Q: The target is the Rpo4 subunit of DNA-directed RNA polymerase from a Candidatus Woesearchaeota archaeon: MKPKIISEEPMTLVEVKEYLKRLKEKNIELGFRAAKTEEYLNQVPVLDKKTAIELKEKLESLKITRLKPAMIVKIVDLVPKTLDDLKAVLQGFQSSVSTEDMKKILSVINDVVKE

The starting design is a 67-residue minibinder: SLFDDFLDNASPGDFVEDKNGYLFEARSARDEDGNPLVAIYAFDRRSRAVAILYLYPDGRTYVEDFQ

How does it sit?

A: Its first strand pairs with the target's backbone from Ile6 to Met11, while its helix and the following loop lie against the target's Arg33, Lys36 and Tyr40. Other strands cover the target's N-terminus and Tyr19. All structures and effects here come from comparing computed interfaces, not from measurement.

Q: Each variant alters the template, the best binder so far. Do threonine in place of Ala10 and histidine in place of Phe24 reduce its predicted hold?

A: Yes, the predicted hold is reduced. Both positions still touch the target's Tyr40, but the binder's Phe15 no longer does. More polar side chains may suit that ring less well.

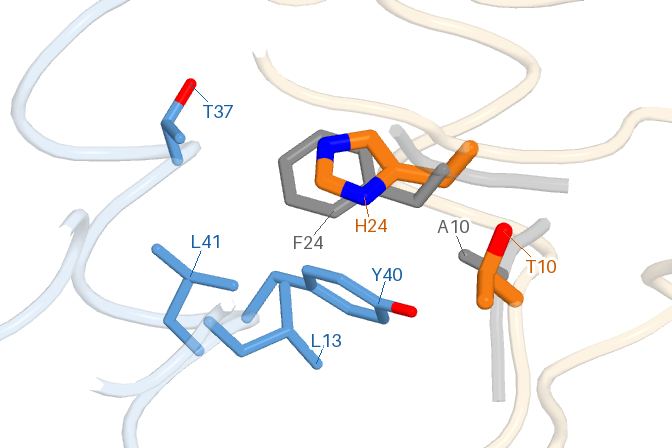
Histidine at 24 and threonine at 10 near the target's Tyr40, with old side chains gray, new ones orange and target residues blue. Dashes in these pictures mark polar contacts in a single prediction; the text counts only contacts that most of the models share.

Q: Do glutamine in place of Phe15 and leucine in place of Phe24 leave modelled affinity intact?

A: Modelled affinity actually increases, and this becomes the template. Leu24 keeps the packing on the target's Tyr40. Gln15 hydrogen-bonds to that tyrosine, where phenylalanine only packed, and reaches the target's Val44. Either swap could be responsible.

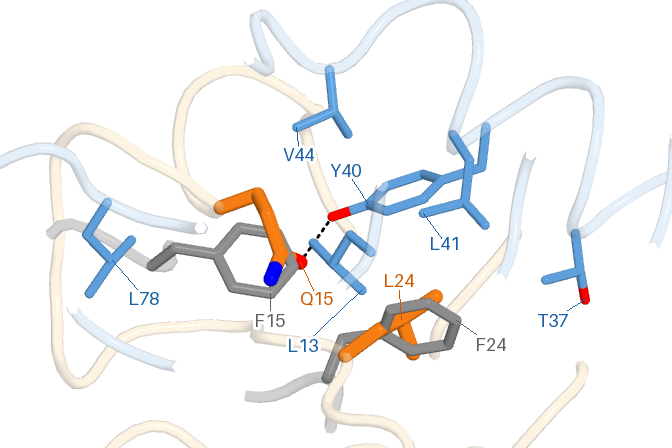
Glutamine at 15 and leucine at 24 near the target's Leu13, Tyr40 and Val44.

Q: Is the fit improved by leucine in place of Val16, tyrosine in place of Ile40, tryptophan in place of Tyr54 and phenylalanine in place of Leu55?

A: No, predicted binding worsens. Trp54 adds the target's Lys2 and Phe55 trades its Leu23 for Ala34, but Leu16 slips off its Pro45, and the binder's Gln15 loses its hydrogen bond. Four larger side chains may be too much bulk.

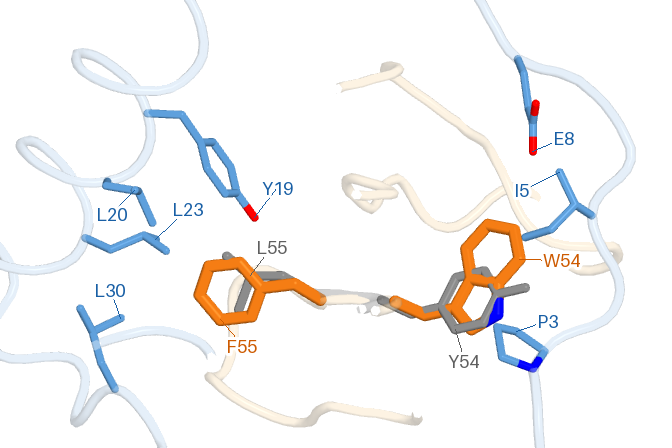
Phenylalanine at 55 and tryptophan at 54 near the target's Pro3, Ile5 and Tyr19.

Q: With serine in place of Arg30 and tryptophan in place of Asp31, is the binder better, worse or equivalent?

A: Worse, by prediction. Ser30 adds a hydrogen bond to the target's Ser7, and Trp31 settles on its Pro3. However, the binder's Glu32 loses its backbone bond to the target's Lys4, and the salt bridge to the target's Lys74 disappears.

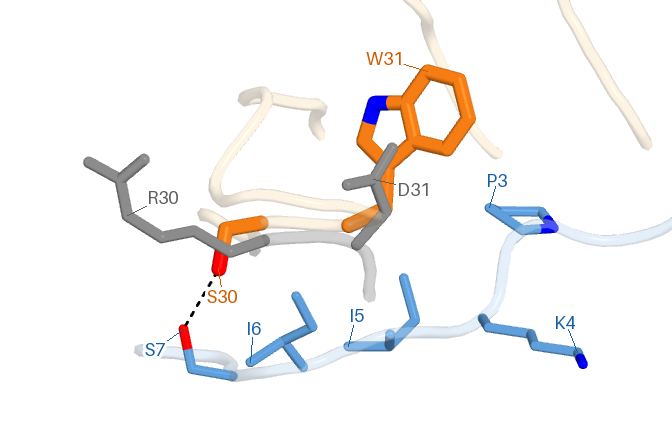
Serine at 30 and tryptophan at 31 along the target's Pro3 to Ser7.

Q: Is valine in place of Leu55 a downgrade?

A: No, it is a predicted upgrade and the new template. Leucine on this third strand touches the target's Tyr19, Leu20 and Leu23; valine touches only Tyr19 and makes a backbone hydrogen bond to it. The binder's Ala26 and Ile40 now reach the target's Val16, suggesting that the shorter, strand-friendly residue lets the sheet sit closer.

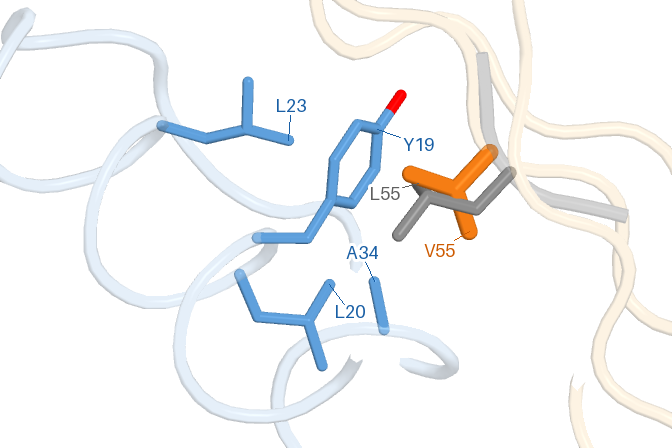
Valine at 55 beside the target's Tyr19, Leu20 and Leu23.

Q: Is predicted binding preserved with valine in place of Leu7 and isoleucine in place of Val16?

A: No, it is predicted to fall sharply. Helix position 7 still touches the target's Lys36, while loop position 16 leaves the target's Pro45 for Pro80 and Asp85. These contacts don't explain so large a loss.

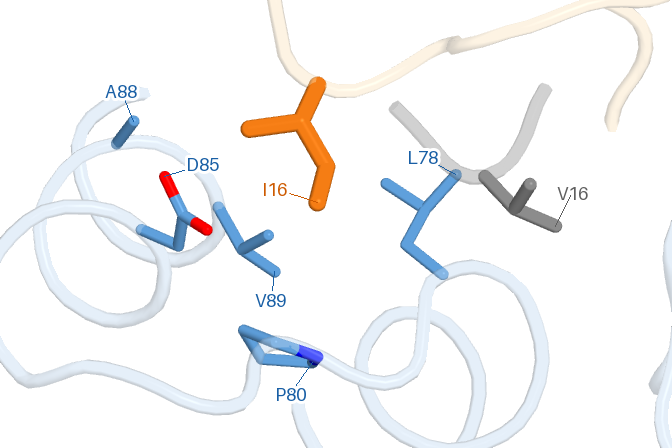
Isoleucine at 16 near the target's Leu78, Pro80 and Asp85, with the old binder laid onto the new pose.

Q: Do tryptophan in place of Asp4 and threonine in place of Arg30 loosen the modelled hold?

A: Yes, the modelled hold weakens. Thr30 keeps the strand pairing, but Trp4 can only lean on the target's Arg33, where aspartate forms a salt bridge. Losing that charge pair may contribute.

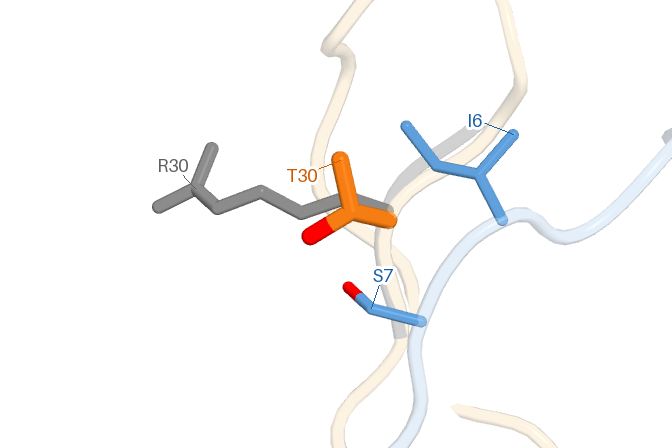
Threonine at 30 beside the target's Ile6 and Ser7.

Q: Do alanine in place of Glu32 and leucine in place of Val55 leave expected affinity intact?

A: No, expected affinity drops. Ala32 keeps the contacts with the target's Lys4. Leu55 regains the target's Leu20 and Leu23, but the bond to its Tyr19 and the packing on its Val16 go, reversing the gains seen with valine.

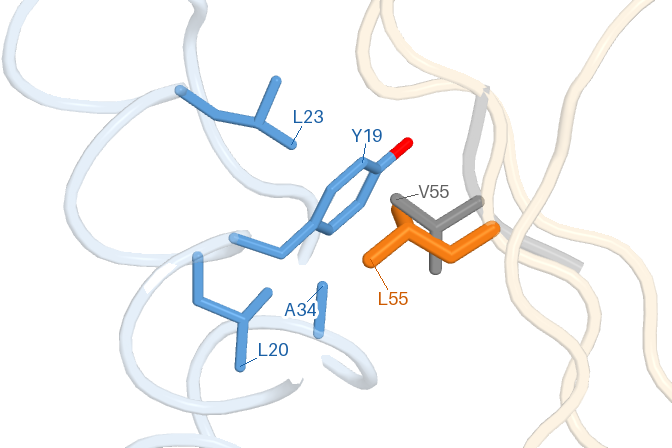
Leucine at 55 beside the target's Tyr19, Leu20 and Leu23.

Q: Do lysine in place of Val16 and phenylalanine in place of Pro57 improve complementarity?

A: No, computed binding worsens. Phe57 engages the target's Tyr19, which proline only grazes. But Lys16 gives up the target's Leu78, and the binder's Ala26 parts from the target's Val16.

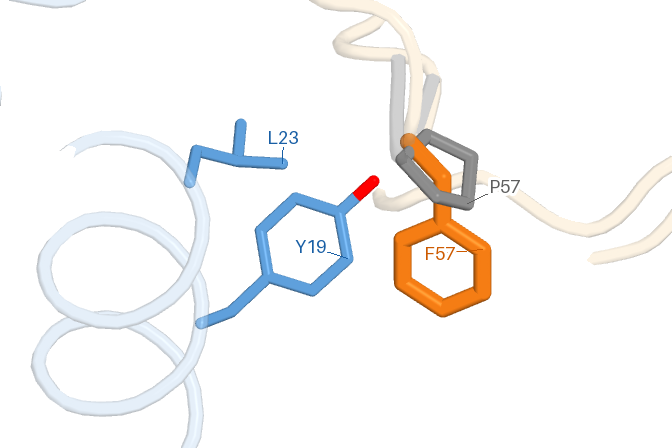
Phenylalanine at 57 near the target's Tyr19 and Leu23.

Q: How do you rate threonine in place of Ala29, histidine in place of Tyr54, tyrosine in place of Pro57 and glutamate in place of Asp58?

A: A much worse binder in the prediction, which finds no reliable arrangement for the complex. In the template, Ala29 and Tyr54 both rest on the target's Ile5. Disturbing that patch could matter, but the new contacts are unknown.

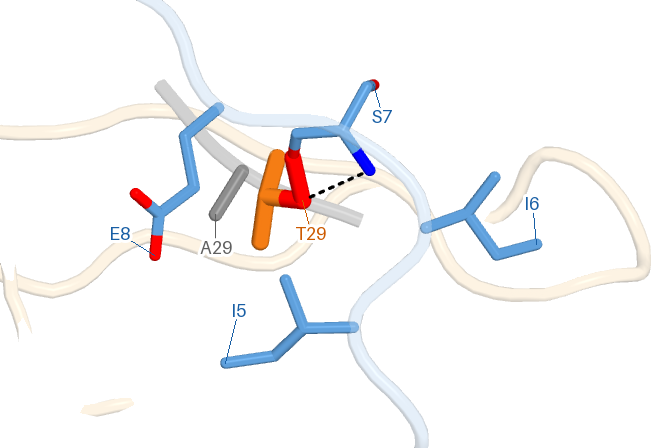
Threonine at 29 near the target's Ile5 to Glu8.

Q: Should proline in place of Asp4 count as a downgrade?

A: Yes, a large predicted downgrade. Proline still touches the target's Arg33 but forms no salt bridge, and the binder's Phe6 and Gln15 leave the target's Tyr40. The missing charge probably matters, and proline may also distort the helix.

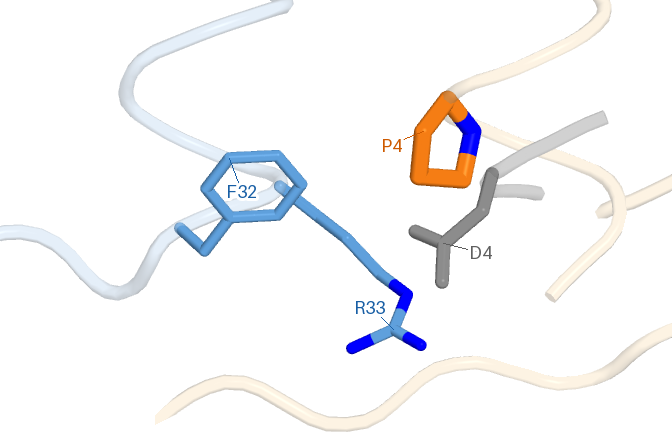
Proline at 4 beside the target's Phe32 and Arg33.

Q: Is modelled binding preserved with isoleucine in place of Asp8, aspartate in place of Val16, leucine in place of Ala26 and leucine in place of Pro57?

A: No, modelled binding is greatly reduced. Leu26 reaches the target's Leu13 and Leu57 its Tyr19, but Ile8 forfeits the salt bridge to its Lys36, and Asp16 leaves its Pro45. The added hydrophobic contact apparently fails to compensate.

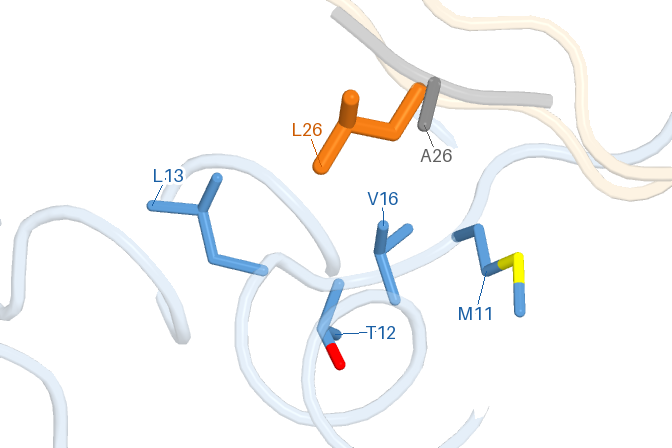
Leucine at 26 near the target's Met11, Leu13 and Val16.

Q: Do phenylalanine in place of Leu24 and leucine in place of Glu25 reduce the expected hold?

A: Yes, the expected hold is far weaker. Phe24 stays on the target's Tyr40 but trades its Leu41 for Thr37. Leu25 cannot replace the salt bridge to the target's Lys74 and finds no lasting contact.

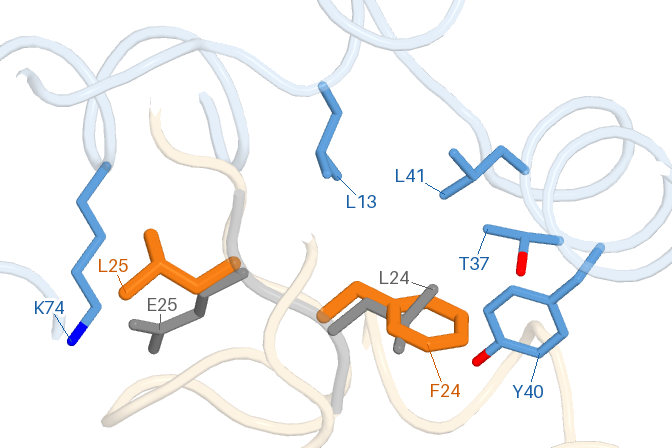
Phenylalanine at 24 and leucine at 25 near the target's Tyr40, Leu41 and Lys74.

Q: Do isoleucine in place of Ala10 and tyrosine in place of Val38 leave computed affinity intact?

A: No, computed affinity drops steeply. Position 10 still meets the target's Tyr40, and position 38 its Met11 and Tyr19. Yet the binder's Phe6, Val16 and Leu24 each lose a contact, so the extra bulk may wedge the surfaces apart.

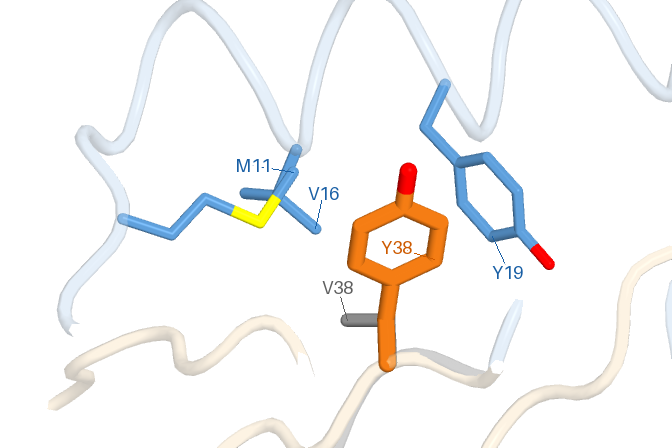
Tyrosine at 38 near the target's Met11, Val16 and Tyr19.

Q: Is the fit improved by leucine in place of Phe3, isoleucine in place of Ala26, alanine in place of Ser28 and glutamine in place of Arg30?

A: No, predicted binding is much worse. The three strand positions keep their backbone bonds, and Leu3 takes over from Asp4 in packing on the target's Arg33. Such small shifts leave the loss unexplained.

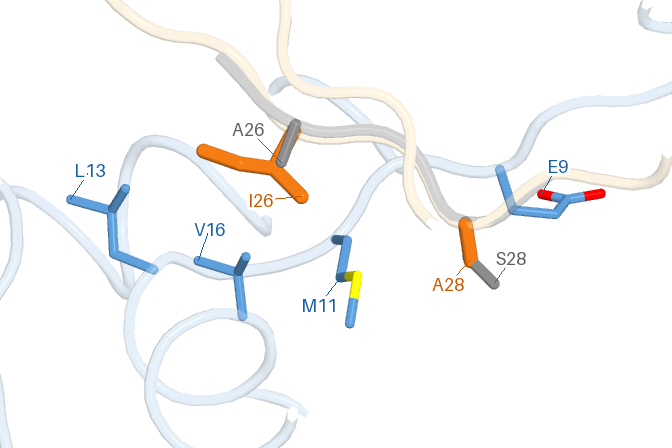
Isoleucine at 26 and alanine at 28 near the target's Glu9, Met11 and Val16.

Q: Evaluate aspartate in place of Ser11, serine in place of Val16, glutamate in place of Tyr41 and leucine in place of Phe66.

A: A better binder by prediction, so it becomes the template. Asp11 makes a backbone hydrogen bond to the target's Tyr40, while the binder's Gln15 loses its bond there. Ser16 and Glu41 give up their predecessors' contacts, and position 66 has none either way. The binder's Phe3 and Leu7 gain packing, so the helix may seat better, though no single swap can be credited.

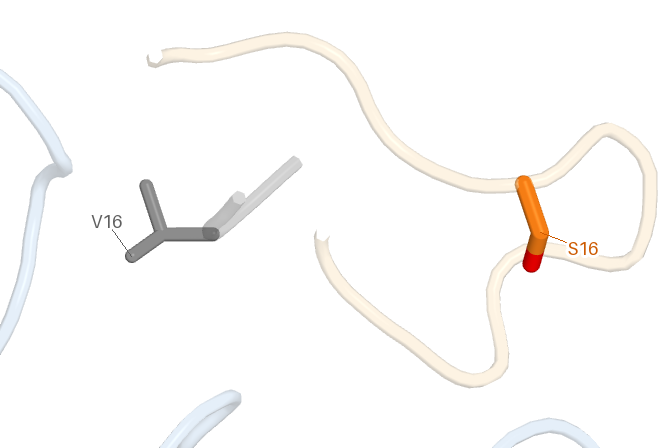
Serine at 16, with the old binder laid onto the new pose and no target residue close enough to draw.

Q: Are asparagine in place of Asp18 and isoleucine in place of Val38 a downgrade?

A: Yes, a predicted downgrade. Asn18 loses the hydrogen bond to the target's Gln91. Ile38 touches the same target residues as valine, but the binder's Val55 stops packing on the target's Tyr19, perhaps through crowding, and the salt bridge to the target's Lys74 goes.

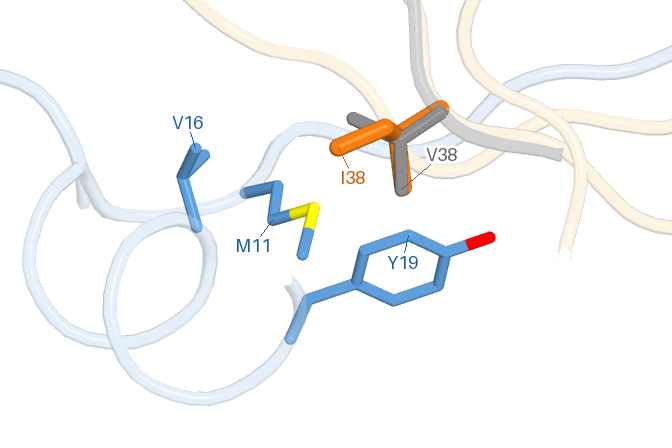
Isoleucine at 38 near the target's Met11, Val16 and Tyr19.

Q: Which design is best overall?

A: The template carrying Asp11, Gln15, Ser16, Leu24, Glu41, Val55 and Leu66. It has a confidently modelled interface and is predicted to bind far better than the start: SLFDDFLDNADPGDQSEDKNGYLLEARSARDEDGNPLVAIEAFDRRSRAVAILYVYPDGRTYVEDLQ

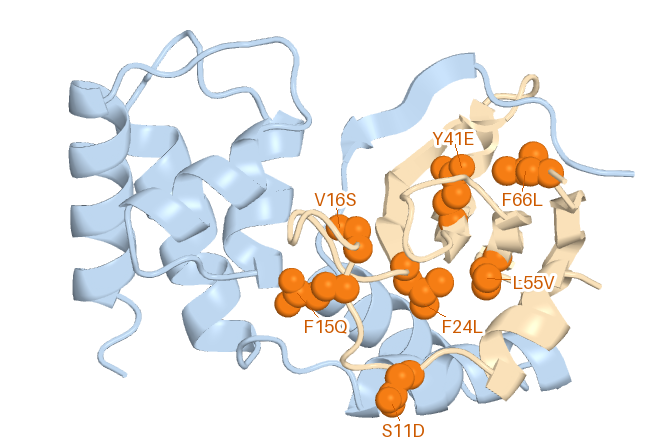
The final complex, with the target pale blue, the binder pale orange and side chains that differ from the start as orange spheres.

Q: What does this target want from a binder?

A: The predictions favor a strand, binder positions 26 to 30, paired with the target's Ile6 to Met11, and Leu37, Tyr54 and Tyr62 covering the target's Pro3. Around the target's Tyr40 they favor hydrophobic packing from the binder's Phe6, Leu7, Ala10, Pro12 and Leu24. Acidic residues at binder positions 4, 8 and 25 suit the target's Arg33, Lys36 and Lys74.

Compact side chains are favored near the target's Met11, Val16 and Tyr19: alanine at binder position 26 and valine at 38 and 55. The predictions argue against removing those acids or enlarging positions 10, 16, 26, 38 and 55, although only proline at 4 and valine at 55 appear as lone swaps, so the other preferences are tentative.